User: The target is a DUF488 domain-containing protein from Reticulibacter mediterranei.

Target sequence: MSTYPFFLVYPCGYSRDGALVHHLMARNPRMLLIDTRLSPRSRLPEWNRSALHTRYGKRYRWAGAFLGNRNYATSGPITLAGPETGIAGLLRYTQEGHSLILLCGCHDYTRCHMQVIVSLLQQACPTVLAVLPEDVRYVATLTTSHRSQPEEEKHRR

Starting minibinder: MSEEFKKEIAEELFKVIEKFEKETGMDIEKYKRKVIAGFIFIEENPDATFKEFRELLRKLLEEDPEVFVKFSKEIYGEAPVLSKVLFGEEEE

Predicted structure:
Amino acid sequence: MSTYPFFLVYPCGYSRDGALVHHLMARNPRMLLIDTRLSPRSRLPEWNRSALHTRYGKRYRWAGAFLGNRNYATSGPITLAGPETGIAGLLRYTQEGHSLILLCGCHDYTRCHMQVIVSLLQQACPTVLAVLPEDVRYVATLTTSHRSQPEEEKHRR
Amino acid sequence: MSEEFKKEIAEELFKVIEKFEKETGMDIEKYKRKVIAGFIFIEENPDATFKEFRELLRKLLEEDPEVFVKFSKEIYGEAPVLSKVLFGEEEE
């Protein structure tokens, strides 16, 4: 079970994909929610550190002290606060058999520090696969029969 | 599906990804997306049957015939368990 050759990491921004975060946490008891924000605060109170800790308990982990972007409030280059320690921590979670959600508030993954985190994690562990929210939505469109009524009920596959 | 069967499938898919990453001229991202979809299905559907997993894989391959041709060649040489899933006799 914990010997899968691949480890799935789900980079998610709560602004676009908050519902997906809750879905993944509910569906996979081994999923950890890893908060990568240097400052784990949001105008949306349910996404504050204290609220997430209340909701998820030990399955929520704030890692922004090491994985946070020092320049999150500026236009400076993405600079992780303590990448070596942060990546080592993520690797321990995957070695323990956990899948990981990497949480941020950003809207654009190509400009987000989560992309840097994934890159470093993959360099350290090539069997890590980054699963994007659109991948999960794509699989949902392919699964059949057990979803609530489709519009074309006679056209089943 | 048993956990041992899921592990064998995952190991075979990893071997195929490694082989494809070393090849030139292939759109490796399309293939990687198909493999990722397979693992998402396994994660999201822990009680899925063999038939349900086979059906998903067939849908994934039908959407991209170029990937299907390449994948089939590598499966027969490198992935005997996955080959039985995709091309073998139906088991219930």

Model: Every structure here is a prediction, and every statement about binding is inferred from those structures rather than measured.

User: What happens with A37Q and I40V, both in the binder's second helix?

Model: The design comes out ahead in the prediction and becomes the reference. Ala37 only grazes the target's Tyr138 and Val139, whereas Gln37 lies against both and hydrogen-bonds to its Asp135. The smaller Val40 keeps the hydrophobic contacts with target Val131, Val136 and Val139 but no longer reaches Asp135. Giving that carboxylate a polar partner plausibly helps, though either edit could be responsible.

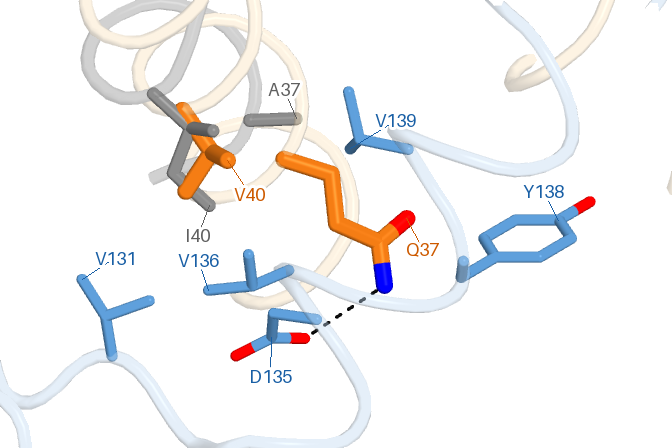
A37Q and I40V beside target Val131, Asp135, Val136, Tyr138 and Val139, with old side chains gray, new ones orange and target residues blue. These views use one predicted model apiece and draw its polar contacts as dashes; a bond that most other predictions lack is treated as absent in the text.

User: How about E63W, in the third helix?

Model: It is predicted to impair binding, so the reference stands. Binder Glu63 hydrogen-bonds to the target's Tyr138, while tryptophan finds no lasting contact. A carboxylate is a good acceptor for a tyrosine hydroxyl, and aromatic bulk apparently does not replace it.

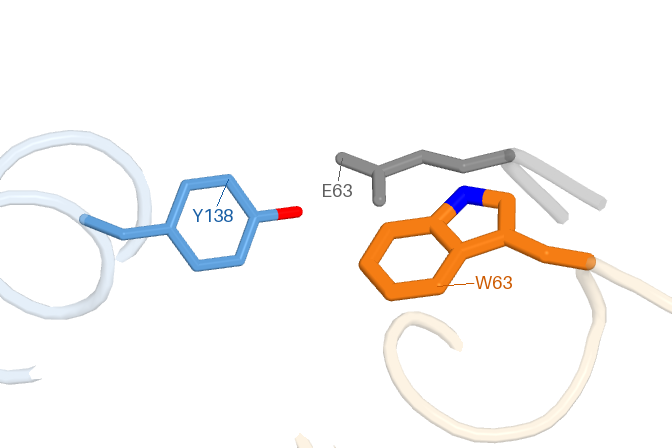
E63W with target Tyr138.

User: And F41H together with K51Y?

Model: This pair comes out far behind in the prediction. Binder Phe41 rests on the target's Val139 and Thr143, which the smaller, more polar histidine merely brushes. Position 51, in the third helix, has no stable target contact with either residue. Lost hydrophobic packing is the likelier cause, but an effect of Tyr51 cannot be excluded.

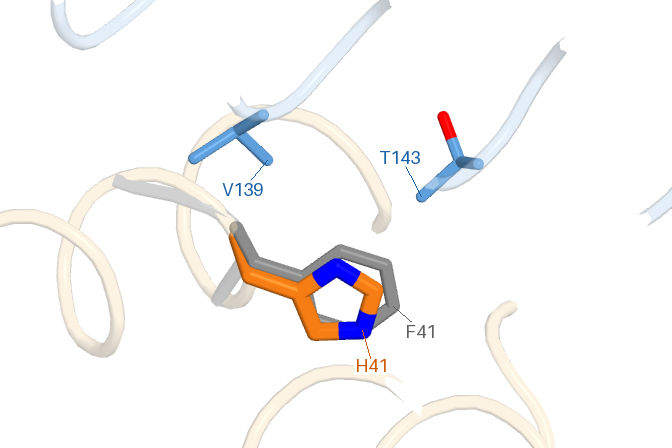
F41H with target Val139 and Thr143.

User: What do G38A and L56F do?

Model: They are predicted to improve binding, and both enter the reference. In the third helix, Leu56 touches the target's Leu142, and the larger Phe56 also reaches its Val139, covering more of this nonpolar surface. Position 38 makes no steady contact before or after, though alanine generally stabilizes a helix better than glycine. Either effect could contribute, and the gain comes despite binder Phe41 losing touch with target Thr143.

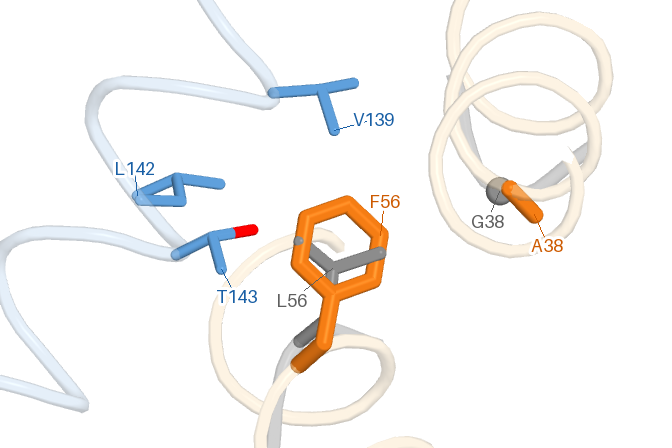
L56F and G38A with target Val139, Leu142 and Thr143.

User: What about K7H in the first helix and R33Y in the second?

Model: The prediction puts this design far behind. Binder Arg33 forms a salt bridge with the target's Asp135, hydrogen-bonds to the backbone of its Ala130 and lies along its Leu132. Tyrosine has no positive charge and keeps only a faint touch on Asp135. His7 also all but loses the contact Lys7 makes with target Thr3. The arginine looks like the greater loss, although the edits are not separated.

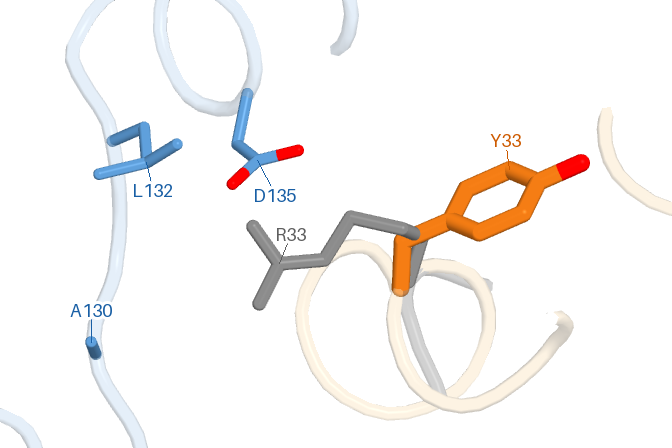
R33Y with target Ala130, Leu132 and Asp135.

User: How does Q37P fare with K59L?

Model: Together they are predicted to impair binding greatly. Pro37 retains contact with the target's Tyr138 but gives up glutamine's hydrogen bond to its Asp135 and the packing on its Val139. Proline also lacks the backbone hydrogen that a helix needs, so it may distort the second helix. In the third, Leu59 settles on target His146, which Lys59 only skims, but any benefit is hidden in the combined result.

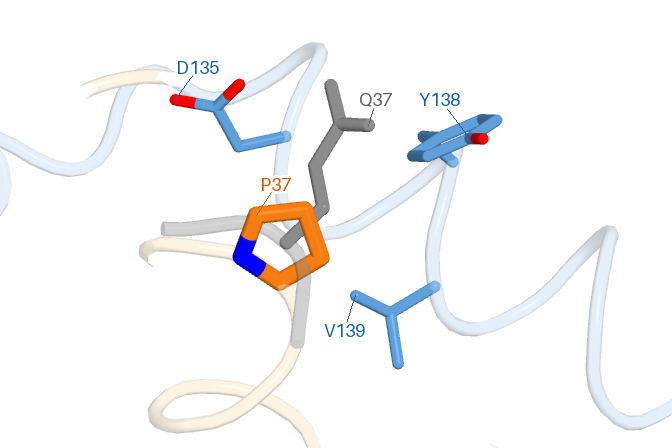
Q37P with target Asp135, Tyr138 and Val139.

User: Suppose the edits are E43I and E55L?

Model: The design comes out about level in the prediction, and neither edit is kept. Binder Glu43 hydrogen-bonds to the target's Tyr4, while Ile43 instead packs against its Leu8 and makes a backbone hydrogen bond to its Arg27. Leu55 stays against target His146 without the hydrogen bond that Glu55 makes. The new contacts may roughly offset the lost ones.

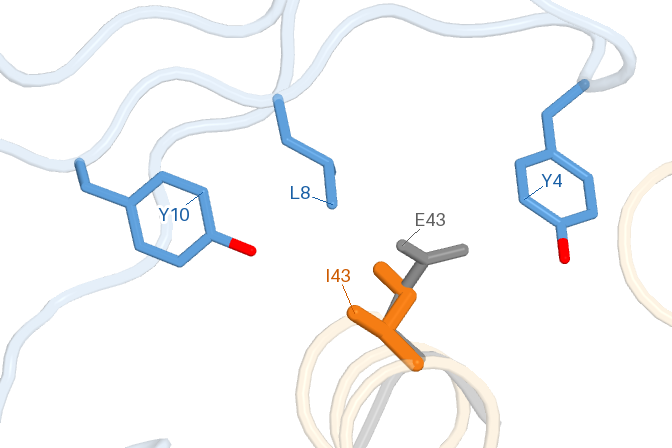
E43I with target Tyr4, Leu8 and Tyr10.

User: What comes of I17L with E55R?

Model: This design comes out ahead in the prediction and is the new reference. In the first helix, Ile17 has no steady target contact in the previous reference, whereas leucine, branching farther from the backbone, reaches the target's Leu129. Arg55 lies against target His146, here without glutamate's hydrogen bond. The added hydrophobic contact is a reasonable explanation, but the charge reversal could matter too.

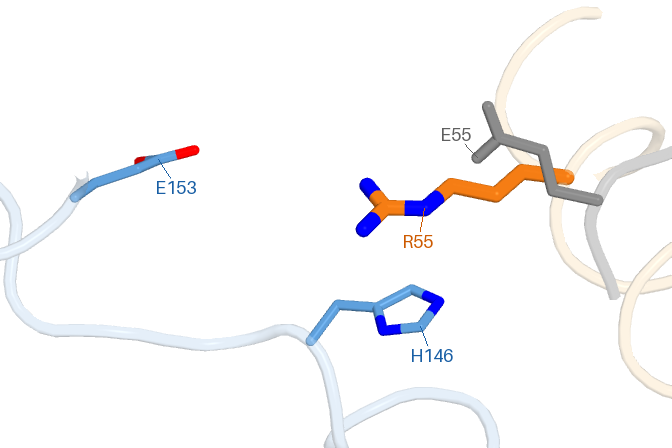
E55R with target His146 and Glu153.

User: And P46L, in the loop after the second helix?

Model: Predicted binding is essentially unchanged, so Pro46 stays. It only grazes the target's Arg27, and leucine does little more, brushing Arg27 and Pro29. Nearby, binder Glu43 gains hydrogen bonds to target Tyr10 and Ser99, while binder Glu44 loses its salt bridge with target Arg27. The contacts seem to rearrange without a net gain.

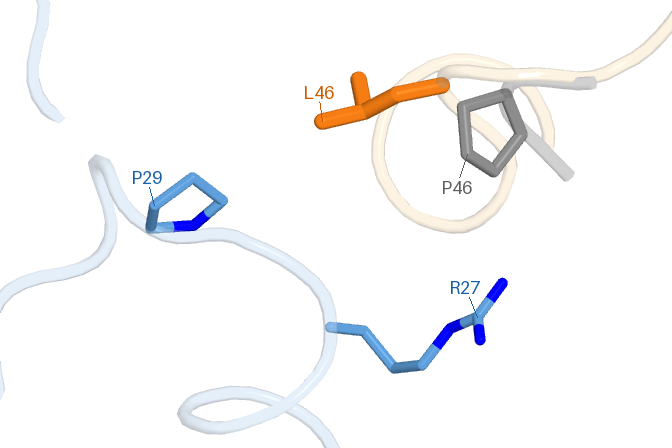
P46L with target Arg27 and Pro29.

User: What does F41K do by itself?

Model: It is predicted to impair binding. Like Phe41, lysine touches the target's Val139, and it adds a hydrogen bond to its Thr143. However, the binder shifts, and its Ala10, Glu11 and Phe14 lose their contacts with target Tyr4 and Pro5. This suggests that a broad nonpolar ring seats the binder better than a flexible, charged chain does.

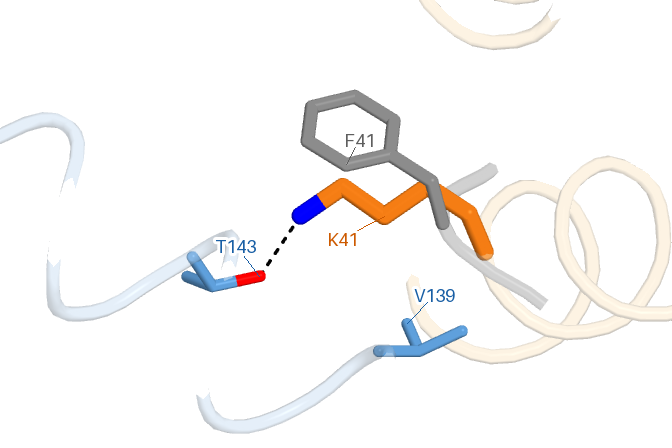
F41K with target Val139 and Thr143.

User: How about N45Y and E63F?

Model: They come out behind in the prediction. In the binder's loop, Tyr45 packs against the target's Thr143, which Asn45 scarcely reaches. Phe63, though, loses glutamate's hydrogen bond to target Tyr138 and finds nothing in its place. That echoes E63W and points toward position 63, leaving the effect of Tyr45 alone unknown.

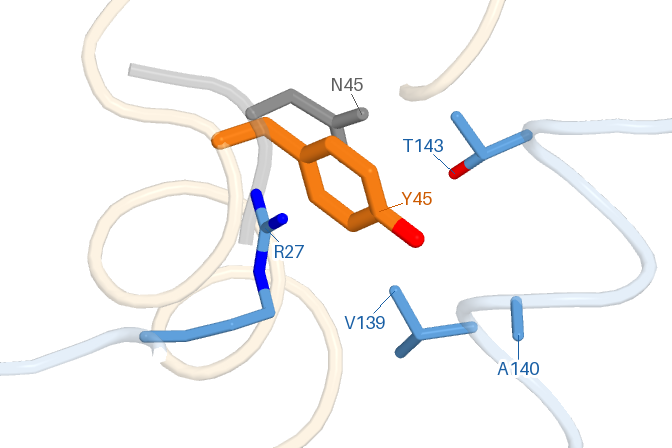
N45Y with target Arg27, Val139, Ala140 and Thr143.

User: What happens with Q37Y and F41T?

Model: The design falls far behind in the prediction, and its placement on the target is too uncertain to read new contacts from. It removes both Gln37, which hydrogen-bonds to the target's Asp135, and Phe41, which shares the target's Val139 with it. Changing these neighbors on one helix face may undermine the middle of the interface, but that is inferred from the old contacts alone.

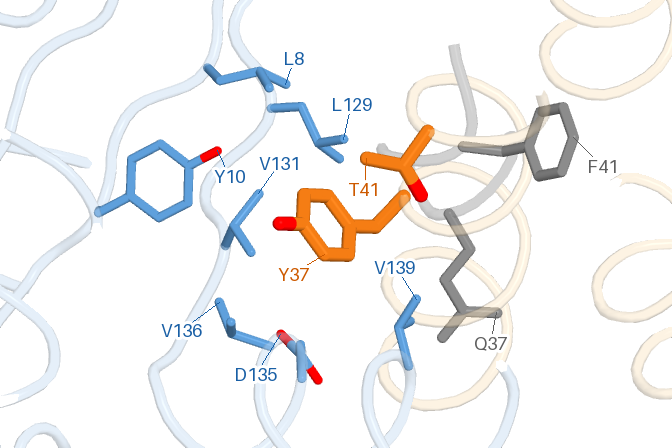
Q37Y and F41T with target Leu8, Tyr10, Leu129, Val131, Asp135, Val136 and Val139.

User: And E3Y combined with K59I?

Model: These edits are predicted to impair binding. Tyr3 reaches the target's Tyr4, where Glu3 has no steady contact, but binder Ala10 loses that same partner and binder Phe14 comes away from target Pro5 and Thr127. Lys59 now spans target Leu142 and His146, while the shorter isoleucine reaches only Leu142. Either the changed packing of the first helix or the shorter reach could be costly.

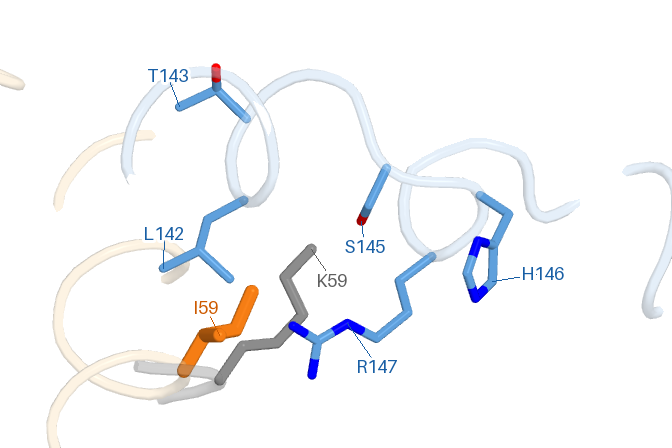
K59I with target Leu142, Thr143, Ser145, His146 and Arg147.

User: What about E11W with K59V?

Model: The prediction places this pair behind the reference. Trp11 sits on the target's Pro5 just as Glu11 does, gaining no new partner for its size. Val59 hardly reaches target Leu142 and His146, and binder Arg55 also loses His146. Position 59 may need a longer side chain, though Trp11 could share the blame.

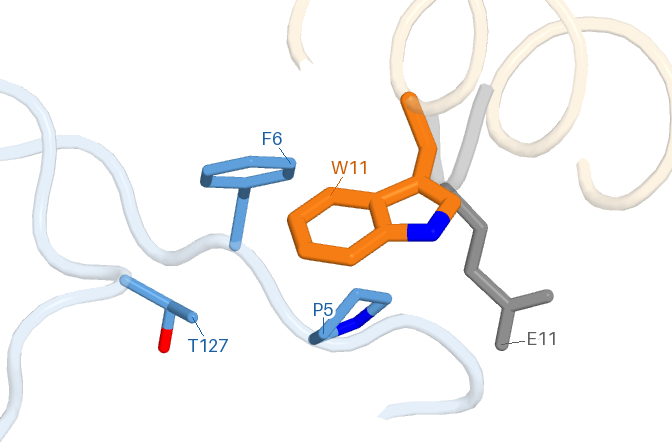
E11W with target Pro5, Phe6 and Thr127, the old binder laid onto the new pose.

User: How do E3R and Q37E turn out?

Model: They are predicted to impair binding. Position 3 has no lasting target contact with either residue. Glu37 preserves the packing on the target's Tyr138 and Val139, but replaces glutamine's hydrogen bond to its Asp135 with a negative charge close to that carboxylate. Since the two side chains are nearly the same shape, repulsion is the likely explanation, although Arg3 changes alongside.

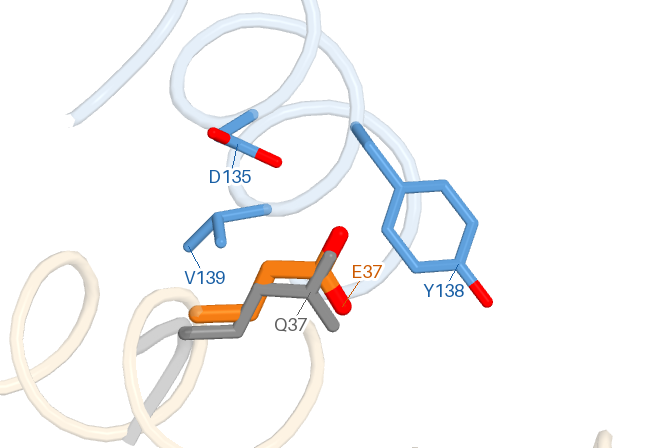
Q37E with target Asp135, Tyr138 and Val139.

User: What is the effect of K34Y, in the second helix?

Model: It comes out behind in the prediction. Lys34 only brushes the target's Tyr138, and tyrosine makes no steady contact, so direct contacts explain little. The cost may be indirect, as binder Glu63 loses its hydrogen bond to Tyr138 and binder Glu43 its backbone hydrogen bond to target Arg27.

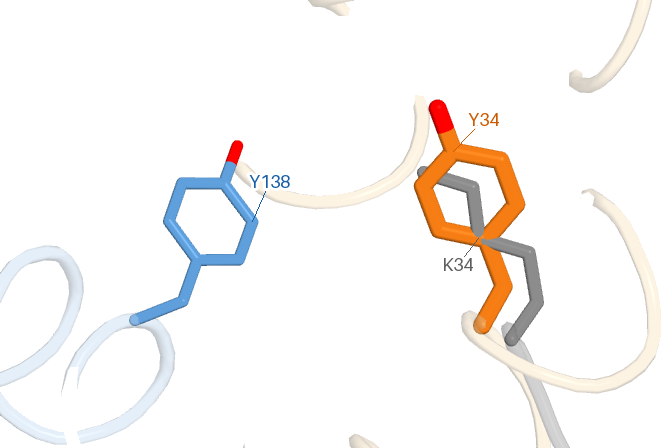
K34Y with target Tyr138.

User: And E44N, at the end of that helix?

Model: It is predicted to improve binding and joins the reference. Glu44 has a hydrogen bond to the target's His23 and a salt bridge with its Arg27. Asn44 gives these up, keeps the backbone hydrogen bond to Arg27 and gains one to target Tyr10. Binder Glu43 now bonds to target Tyr10 and Ser99, and binder Phe39 reaches target Leu8. Those neighboring contacts also appear with P46L, without a gain, so the short, neutral amide's own fit may be what matters.

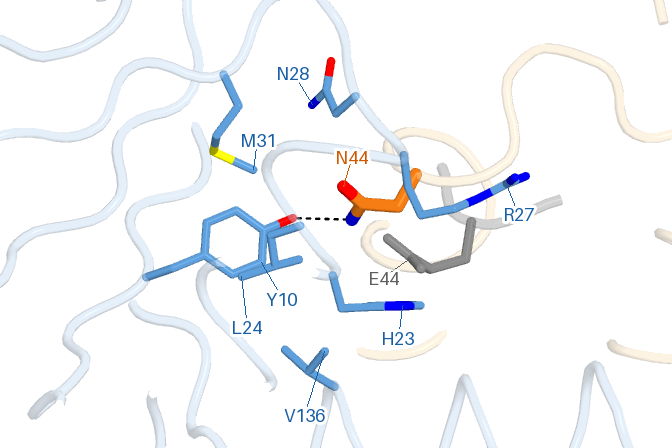
E44N with target Tyr10, His23, Leu24, Arg27, Asn28, Met31 and Val136.

User: Which design is best overall?

Model: The one just reached, carrying I17L, A37Q, G38A, I40V, E44N, E55R and L56F. It comes out far ahead of the start in the prediction, with a confidently modelled interface.

Final sequence: MSEEFKKEIAEELFKVLEKFEKETGMDIEKYKRKVIQAFVFIENNPDATFKEFRRFLRKLLEEDPEVFVKFSKEIYGEAPVLSKVLFGEEEE

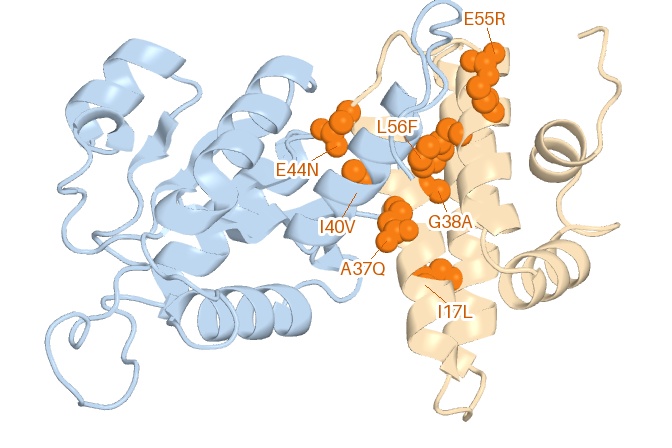
The final complex, with the target pale blue, the binder pale orange and side chains that differ from the start as orange spheres.

User: What does this target want from a binder?

Model: The predictions favor a hydrophobic center with well-matched polar partners around it. Binder Val40, Phe41, Phe56 and Leu60 cover the target's Val131, Tyr138, Val139 and Leu142, while binder Phe14, Leu17 and Phe39 cover its Pro5, Phe6, Leu8 and Leu129. Target Asp135 is best served by a positive residue at binder position 33 and a neutral hydrogen-bond donor at 37. Glutamate at 63 suits target Tyr138, asparagine at 44 suits target Tyr10, and a long lysine at 59 appears preferable to branched nonpolar residues.

The predictions disfavor polar or charged replacements for Phe41, a negative charge or proline at 37, and aromatic rings at 33, 34 or 63. The evidence is clearest at positions 34, 41, 44 and 63, where single edits change the outcome; the other preferences are inferred from paired edits and modelled contacts.